# Eighteen-residue loops and single swaps: a nanobody against ribosomal protein eL22

The target was eL22 from Sar, a protein of the large ribosomal subunit.

Target sequence: MALFKKKGHGPQKKVNLKFSIDCGKVVEDKVLIMRDFEKYLRERIKVEGKKGNLGTAVNLSSSASAINLHSEIPFSKRYLKYFTKKYLKKVKIAEYLRVVATEKSKYELKYLKIHNDEEEEEA

Starting nanobody: QVQLQQSGGGLVQAGGSLRLSCAASGRPFKPVQMGWFRQAPGKEREFVGGIILAIDFTTYADSVRGRFTISRDDAKATVYLQMNSLKPEDTAVYYCATLALVTRDGEREVEYIWGQGTQVTVSS

Modelled complex:
């Protein structure tokens, strides 16, 4: 007679991951709306295989110019980049921008090279 | 070459209305956004309102919110600024602007394209 040994599920190791996406220039130019971008990420990011519900372990927020994500579970920086690029395609601005890793835990949305000297006069 | 052609300005009494037009022309062009700006004599150019076309999302400066409305006619490649309840302080040259993707020396680059400007004068 064989005994089936049930593996225990100990507490998951808690992590403290913080990521951000700096959108400052594109928001200033009125090319991207932070609330729309945050809503997209909240609806599309899967946690435990489930879209639209981040639970309590993943916290997504936005400031006037940045997306902030805090995760208590494993979470991929590249997964965040992937959905950022998909959002840029959805709003038809992907070919104007690059998603650049500026630090270990940060991305920035940057325009391709700009040749319009009058850009700085828009304030 | 993408160009923006503006129309619809003029002189109006306070409390009146005007509708500005901004039409894209030239090569086939699918604007991603359109902004409206204005510049009064001796002042810096300021943002008035804008639209992100793919999601039909509009934003407005606080000074015009509730009085100005942006709309579009995709068949005519035109964006409109409806200005209601006009005040003398709305007097300015109004510009529309959009981002364009251009190629320079074999590299793709971003350039702002501006309309020629249209005068709006609101008398007391």
């Amino acid at each position: 007679m064989a005994l089936f040994k049930k593996k225990g599920h100990g507490p998951q190791k808690k992590v403290n991951l913080k990521f951000s996406i700096d959108c400052g220039k594109v928001v200033e130019d009125k090319v991207l709306i932070m609330r729309d971008f945050e809503k997209y990420l909240r609806e599309r990011i899967k946690v435990e295989g489930k879209k639209g519900n981040l639970g309590t372990a993943v916290n997504l927020s936005s400031s006037a110019s940045a997306i902030n994500l805090h995760s208590e579970i494993p979470f991929s920086k590249r997964y965040l980049k992937y959905f950022t690029k998909k959002y840029l395609k959805k709003v038809k601005i992907a070919e104007y921008l690059r998603v650049v890793a500026t630090e270990k835990s940060k991305y920035e949305l940057k325009y391709l090279k700009i040749h319009n000297d009058e850009e700085e006069e828009e304030a | 070459q993408v160009q923006l052609q503006q129309s619809g300005g003029g002189l109006v009494q306070a409390g009146g209305s005007l509708r500005l037009s901004c039409a894209a022309s030239g090569r086939p062009f699918k604007p991603v956004q359109m902004g409206w700006f204005r510049q009064a004599p001796g002042k810096e150019r300021e943002f008035v309102g804008g639209i992100i076309l793919a999601i039909d999302f509009t934003t407005y400066a606080d000074s015009v919110r509730g009085r100005f409305t942006i709309s579009r006619d995709d068949a005519k490649a035109t964006v409109y600024l409806q200005m209601n309840s006009l005040k003398p302080e709305d007097t300015a040259v109004y510009y529309c602007a959009t981002l364009a993707l251009v190629t320079r020396d074999g590299e793709r680059e971003v350039e702002y394209i501006w309309g020629q400007g249209t005068q709006v004068t609101v008398s007391s």

The site combined helical target residues (D29, V91, I93, E95, Y96), the strand residue Y111, and loop residues (K30, V31, I33, K92, L112 to H115). Numbering runs sequentially along each chain, without an antibody scheme, and swaps always refer to the binder.

Every structure and binding outcome here is a prediction from modeling, not a measurement. A script chose the swaps and applied them to the current lead, initially the starting nanobody.

## Design 1: position 109

The first swap was E to S at position 109 in CDR3. The glutamate had formed a salt bridge with target K113 and a hydrogen bond to target H115.

Predicted binding was essentially unchanged, so the starting nanobody remained the current lead. Serine only grazed target L112, but binder E107 and R108 picked up hydrogen bonds to target H115 and I114, perhaps compensating.

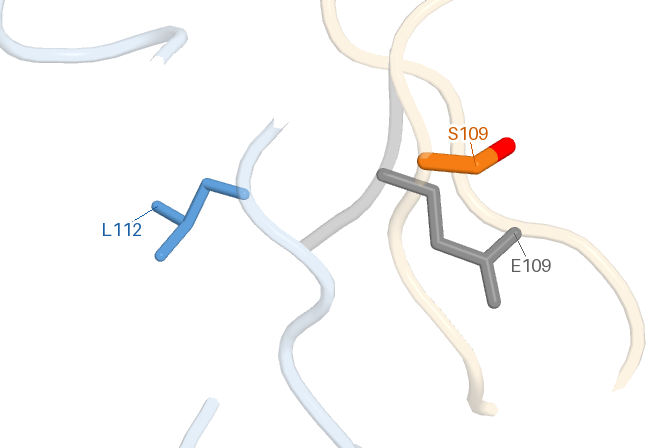
E to S at position 109 near target L112, with the old side chain gray, the new one orange and target residues blue. The close-ups each come from a single predicted structure, whose polar contacts are dashed; the text goes by what most predictions agree on, which may be fewer bonds.

## Design 2: positions 107 and 109

This design paired E to R at position 107 with E to S at position 109. E107 had no stable contact, while E109 held target K113 and H115.

It outperformed the start in silico and became the current lead. The pose shifted, and R107 hydrogen-bonded to target H115. Since serine alone had been neutral, the swap at 107 probably made the difference, possibly by removing a negative charge near target D117.

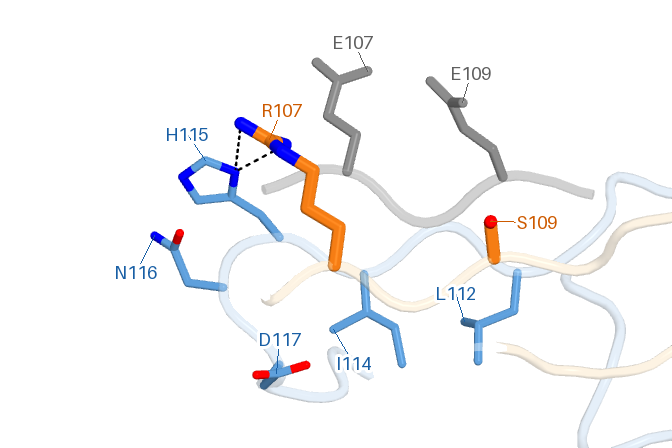
E to R at position 107 and E to S at position 109, with target L112 and I114 to D117.

## Design 3: positions 99 and 101

Two CDR3 leucines changed: L to I at position 99 and L to Y at position 101. They had rested against target Y111 and Y96, respectively.

Predicted affinity fell sharply, and the pair was discarded. No reliable pose emerged. Either isoleucine's earlier branching or tyrosine's bulk may have spoiled the fit against these rings.

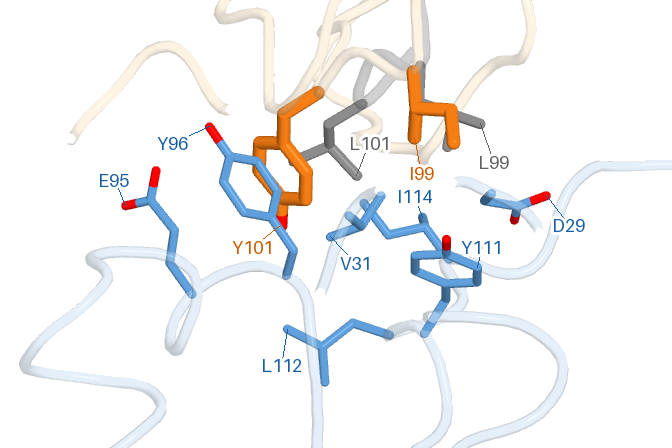
L to I at position 99 and L to Y at position 101, around target Y96 and Y111.

## Design 4: positions 107 and 109

Next came R to G at position 107 and S to I at position 109. The arginine had hydrogen-bonded to target H115, and the serine had brushed target L112.

The pair was predicted to be harmless but was not kept. Glycine made little contact, while isoleucine lay against target K113. Arginine's hydrogen bond was apparently dispensable, or the new packing offset its loss.

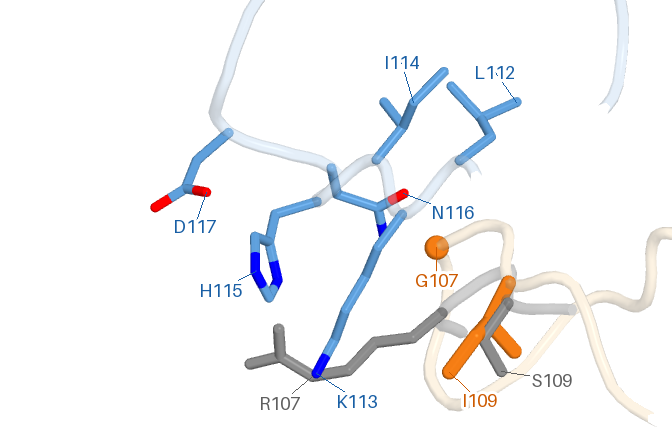
R to G at position 107 and S to I at position 109, along target L112 to D117.

## Design 5: position 110

The swap was V to Y at position 110, where CDR3's valine nestled against target Y96 and Y111.

This design underperformed in silico and was dropped. Its pose was uncertain, but a third aromatic ring was plausibly too large for the space beside the two target tyrosines.

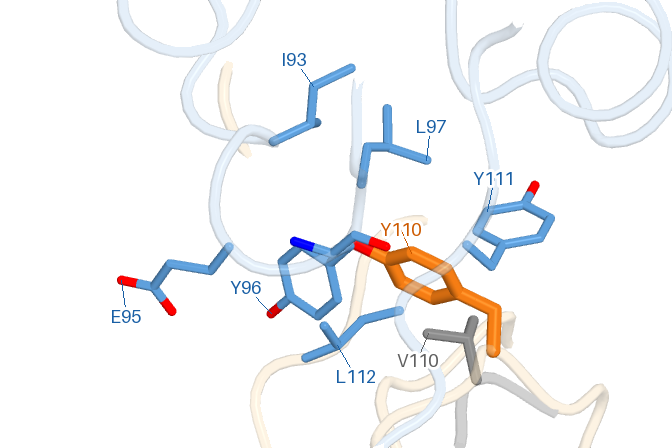
V to Y at position 110, overlaid on the earlier pose near target Y96 and Y111.

## Design 6: positions 33 and 52

Q to Y at position 33 in CDR1 accompanied I to E at position 52 in CDR2. Q33 had hydrogen-bonded to the backbone of target D29, and I52 had touched target K30 and I33.

Predicted binding was greatly reduced, with no dependable pose, and neither swap stayed. Tyrosine may have disrupted the hydrogen bond, or glutamate may have put charge on a largely nonpolar patch.

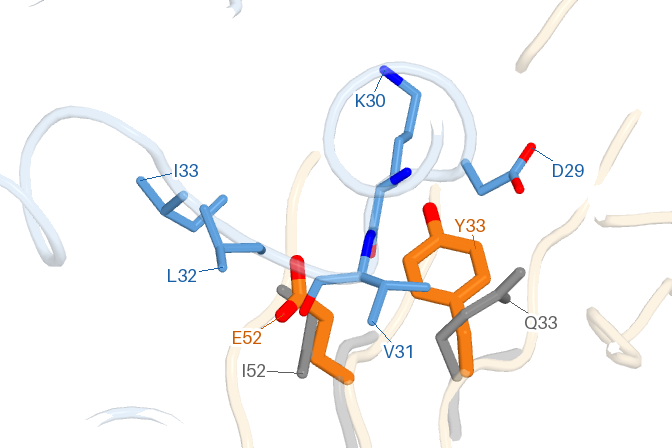
Q to Y at position 33 and I to E at position 52, overlaid on the earlier pose near target D29 to I33.

## Design 7: positions 99 and 101

Here L to V at position 99 joined L to Y at position 101, again replacing the leucines against target Y111 and Y96.

The combination was predicted to be very harmful and was rejected. The model found no convincing pose. Y101 was the common suspect with design 3, although both designs also put a beta-branched residue at 99.

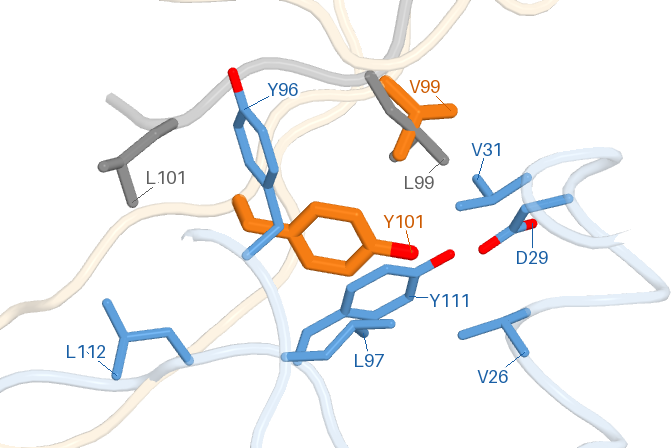
L to V at position 99 and L to Y at position 101, overlaid on the earlier pose near target Y96 and Y111.

## Design 8: position 99

L to F at position 99 changed only the leucine touching target Y111.

Predicted affinity fell, so leucine stayed. The pose was again unreliable. Phenylalanine is hydrophobic too, which suggests that shape mattered here as well as greasiness.

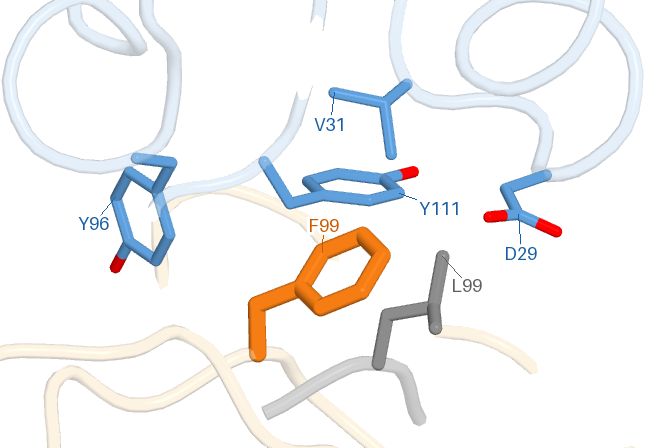
L to F at position 99, among target D29, V31, Y96 and Y111.

## Design 9: position 30

In CDR1, the swap was K to L at position 30. The lysine had a backbone hydrogen bond with target Y96.

Predicted binding hardly moved, and the current lead stood. Leucine made no lasting contact, so this position seemingly contributed little at that stage.

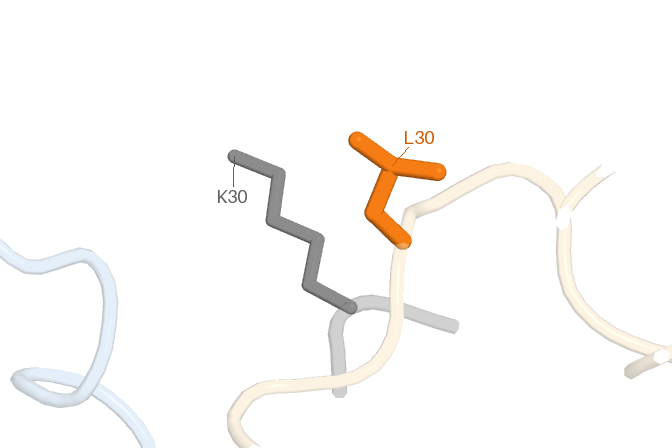
K to L at position 30, with no target residue close enough to draw.

## Design 10: position 55

I to N at position 55 replaced a CDR2 side chain that leaned on target V91.

Predicted affinity rose, making this the current lead. Asparagine had no consistent contact, while binder P31 gained a backbone hydrogen bond to target Y96. A polar residue may have suited this edge better, though the contacts did not clearly explain the gain.

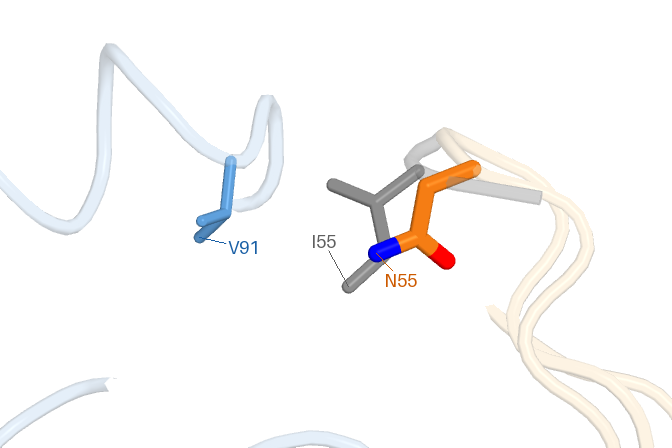
I to N at position 55, beside target V91.

## Design 11: positions 54 and 105

This design combined A to P at position 54 with D to R at position 105. A54 had skimmed target V91 and K92, and D105 had no regular partner.

Predicted binding was about the same, and neither swap was carried forward. Proline pressed against target K92, while R105 stayed unengaged. Binder S109 lost contact with target I114, perhaps offsetting gains around target V31 and V91.

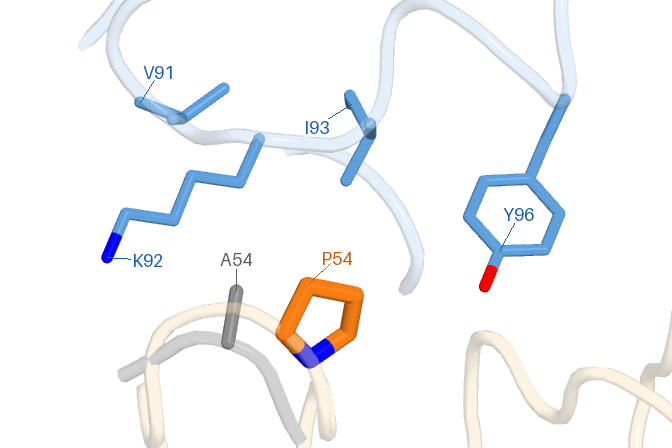
A to P at position 54, near target V91, K92, I93 and Y96.

## Design 12: positions 31 and 107

The swaps were P to I at position 31 and R to N at position 107. The CDR1 proline's backbone had hydrogen-bonded to target Y96, whereas the arginine by now scarcely reached target H115.

The design badly underperformed in silico and was set aside without a trustworthy pose. Because 107 had tolerated glycine in design 4, losing proline's backbone rigidity seemed the likelier cause.

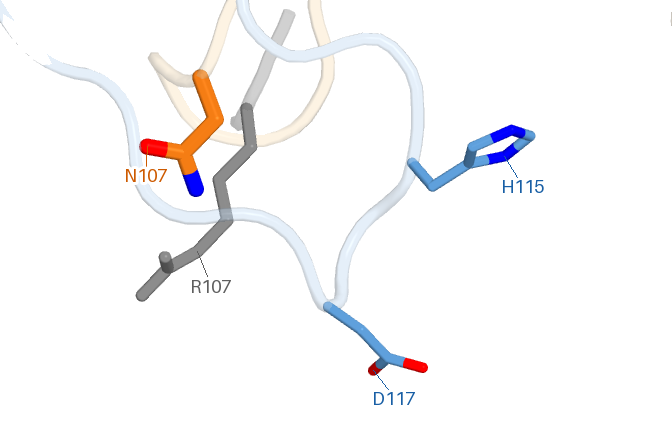
R to N at position 107, near target H115 and D117.

## Design 13: positions 54 and 110

A to V at position 54 came with V to I at position 110. A54 had lightly touched target V91 and K92. V110 had sat against target Y96 and Y111, sharing a backbone hydrogen bond with target L112.

Predicted affinity dropped steeply, and the current lead held. No pose was credible. Crowding at 110 would fit design 5, but valine at 54 could also have been responsible.

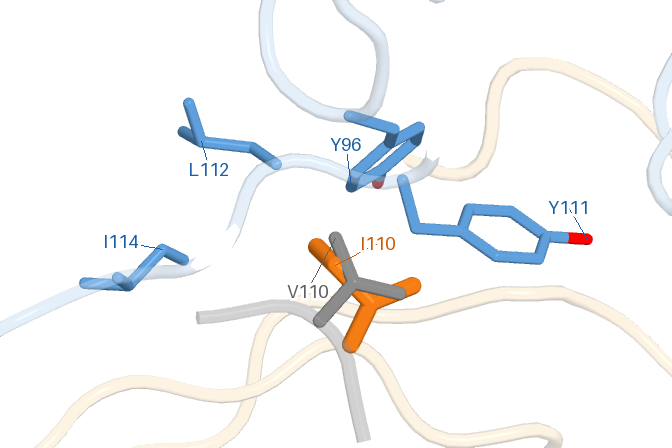
V to I at position 110, among target Y96, Y111, L112 and I114.

## Design 14: position 32

V to L at position 32 enlarged a CDR1 residue touching target V31, I93 and Y96.

The swap was predicted to be harmless, leaving the current lead in place. Leucine kept the same partners, suggesting room for an extra carbon. Nearby, binder I52 traded target K30 and I33 for V31.

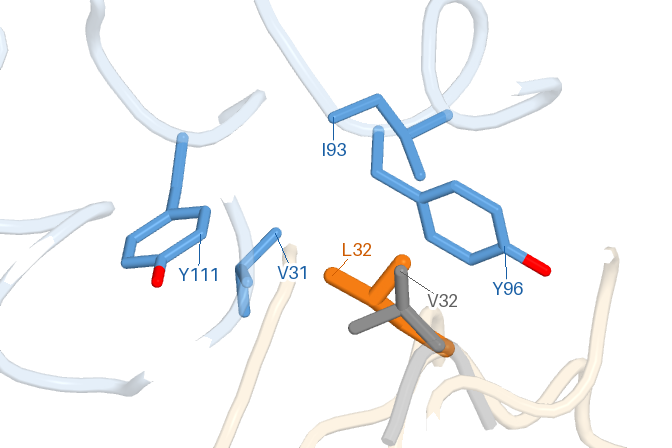
V to L at position 32, against target V31, I93, Y96 and Y111.

## Design 15: positions 32 and 112

V to L at position 32 returned alongside Y to R at position 112. V32 had touched target V31, I93 and Y96, and CDR3's Y112 had hydrogen-bonded to target K25 and D29.

Predicted binding was improved, and this became the current lead. L32 kept its partners, and R112 formed a salt bridge with target D29. Since leucine alone had been neutral, the new charge pairing was the likely source of the gain.

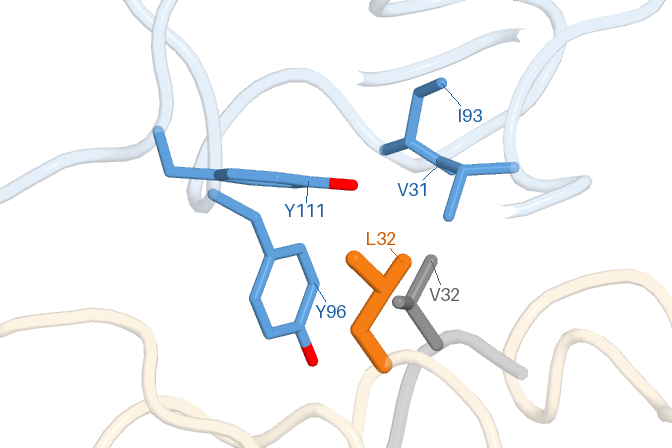
V to L at position 32, with target V31, I93, Y96 and Y111.

## Design 16: positions 31 and 105

P to S at position 31 was paired with D to R at position 105. The proline had its backbone hydrogen bond to target Y96, and the aspartate had no steady partner.

Predicted binding was much reduced, so both were discarded. The pose shifted, S31 met target K92, and binder K30 lost its salt bridge with target E95. R105 remained unengaged and had been tolerated in design 11, pointing toward a loosened CDR1.

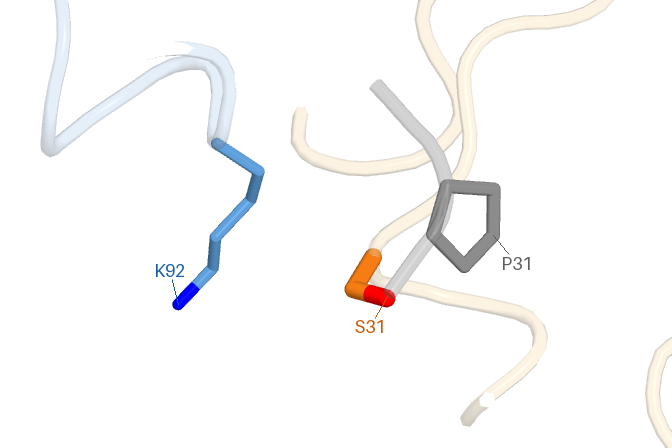
P to S at position 31, near target K92.

## Design 17: positions 52 and 105

I to V at position 52 shortened a side chain touching target V31, while D to R at position 105 replaced the unpartnered aspartate.

Predicted affinity stayed roughly level, and the current lead was retained. V52 still reached target V31, now joined by binder F57, and R105 found no partner. A smaller hydrophobic residue apparently sufficed at 52.

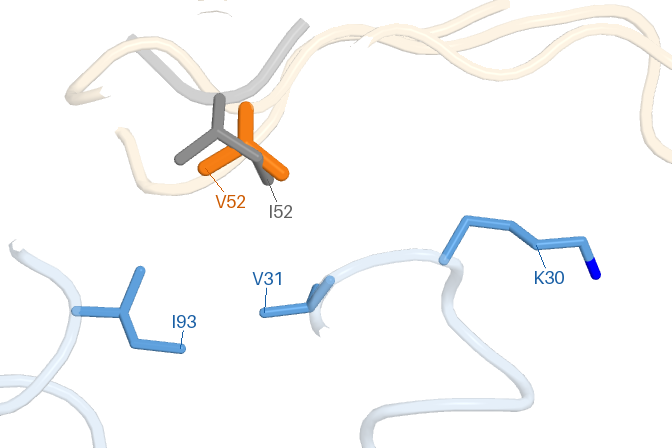
I to V at position 52, near target K30, V31 and I93.

## Design 18: positions 31 and 54

The swaps were P to S at position 31 and A to P at position 54. P31 had hydrogen-bonded through its backbone to target Y96, and A54 had rested on target K92.

This pair was predicted to be strongly harmful and was not kept. Both contacts survived, so they did not explain the loss. P54 had been tolerated in design 11, again implicating the missing proline at 31.

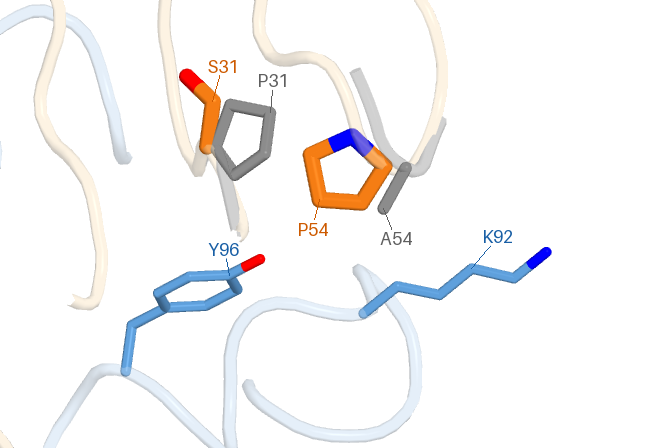
P to S at position 31 and A to P at position 54, near target K92 and Y96.

## What the predictions favor

Design 15 was the best overall and far outperformed the start in silico, with a confidently modeled interface. It carried L32, N55, R107, S109 and R112.

Final nanobody: QVQLQQSGGGLVQAGGSLRLSCAASGRPFKPLQMGWFRQAPGKEREFVGGIILANDFTTYADSVRGRFTISRDDAKATVYLQMNSLKPEDTAVYYCATLALVTRDGRRSVERIWGQGTQVTVSS

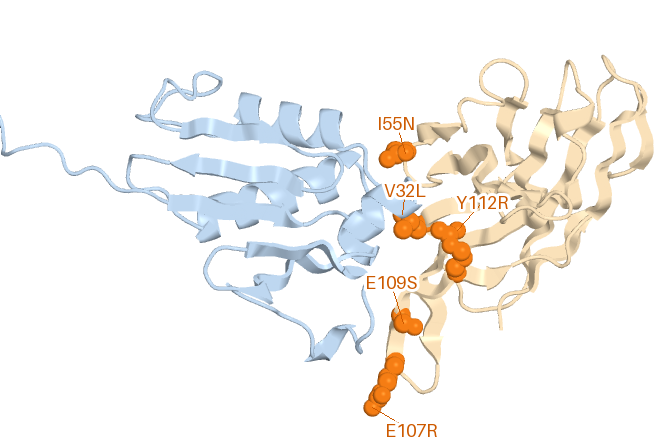
The final complex, with the target pale blue, the binder pale orange and side chains that differ from the start as orange spheres.

The predictions favored aliphatic side chains against the target's V31, I93, Y96 and Y111: valine or leucine at binder position 32, isoleucine or valine at 52, leucines at 99 and 101, and valine at 110. Backbone hydrogen bonds from binder R108 and V110 to target I114 and L112 secured CDR3.

Around that core, they favored arginine at 112 opposite target D29, asparagine at 55 by the backbone of target V91, and arginine over glutamate at 107. Binder K30 and Q33 added polar links to target E95 and D29, while 105 and 109 appeared permissive.

The clearest things to avoid were aromatic rings at 99 or 110 and replacing proline at 31. Every design lacking that proline fared far worse in silico, although each also carried a second swap. Tyrosine at 33 or 101 and glutamate at 52 were suspect too, but were never tested alone.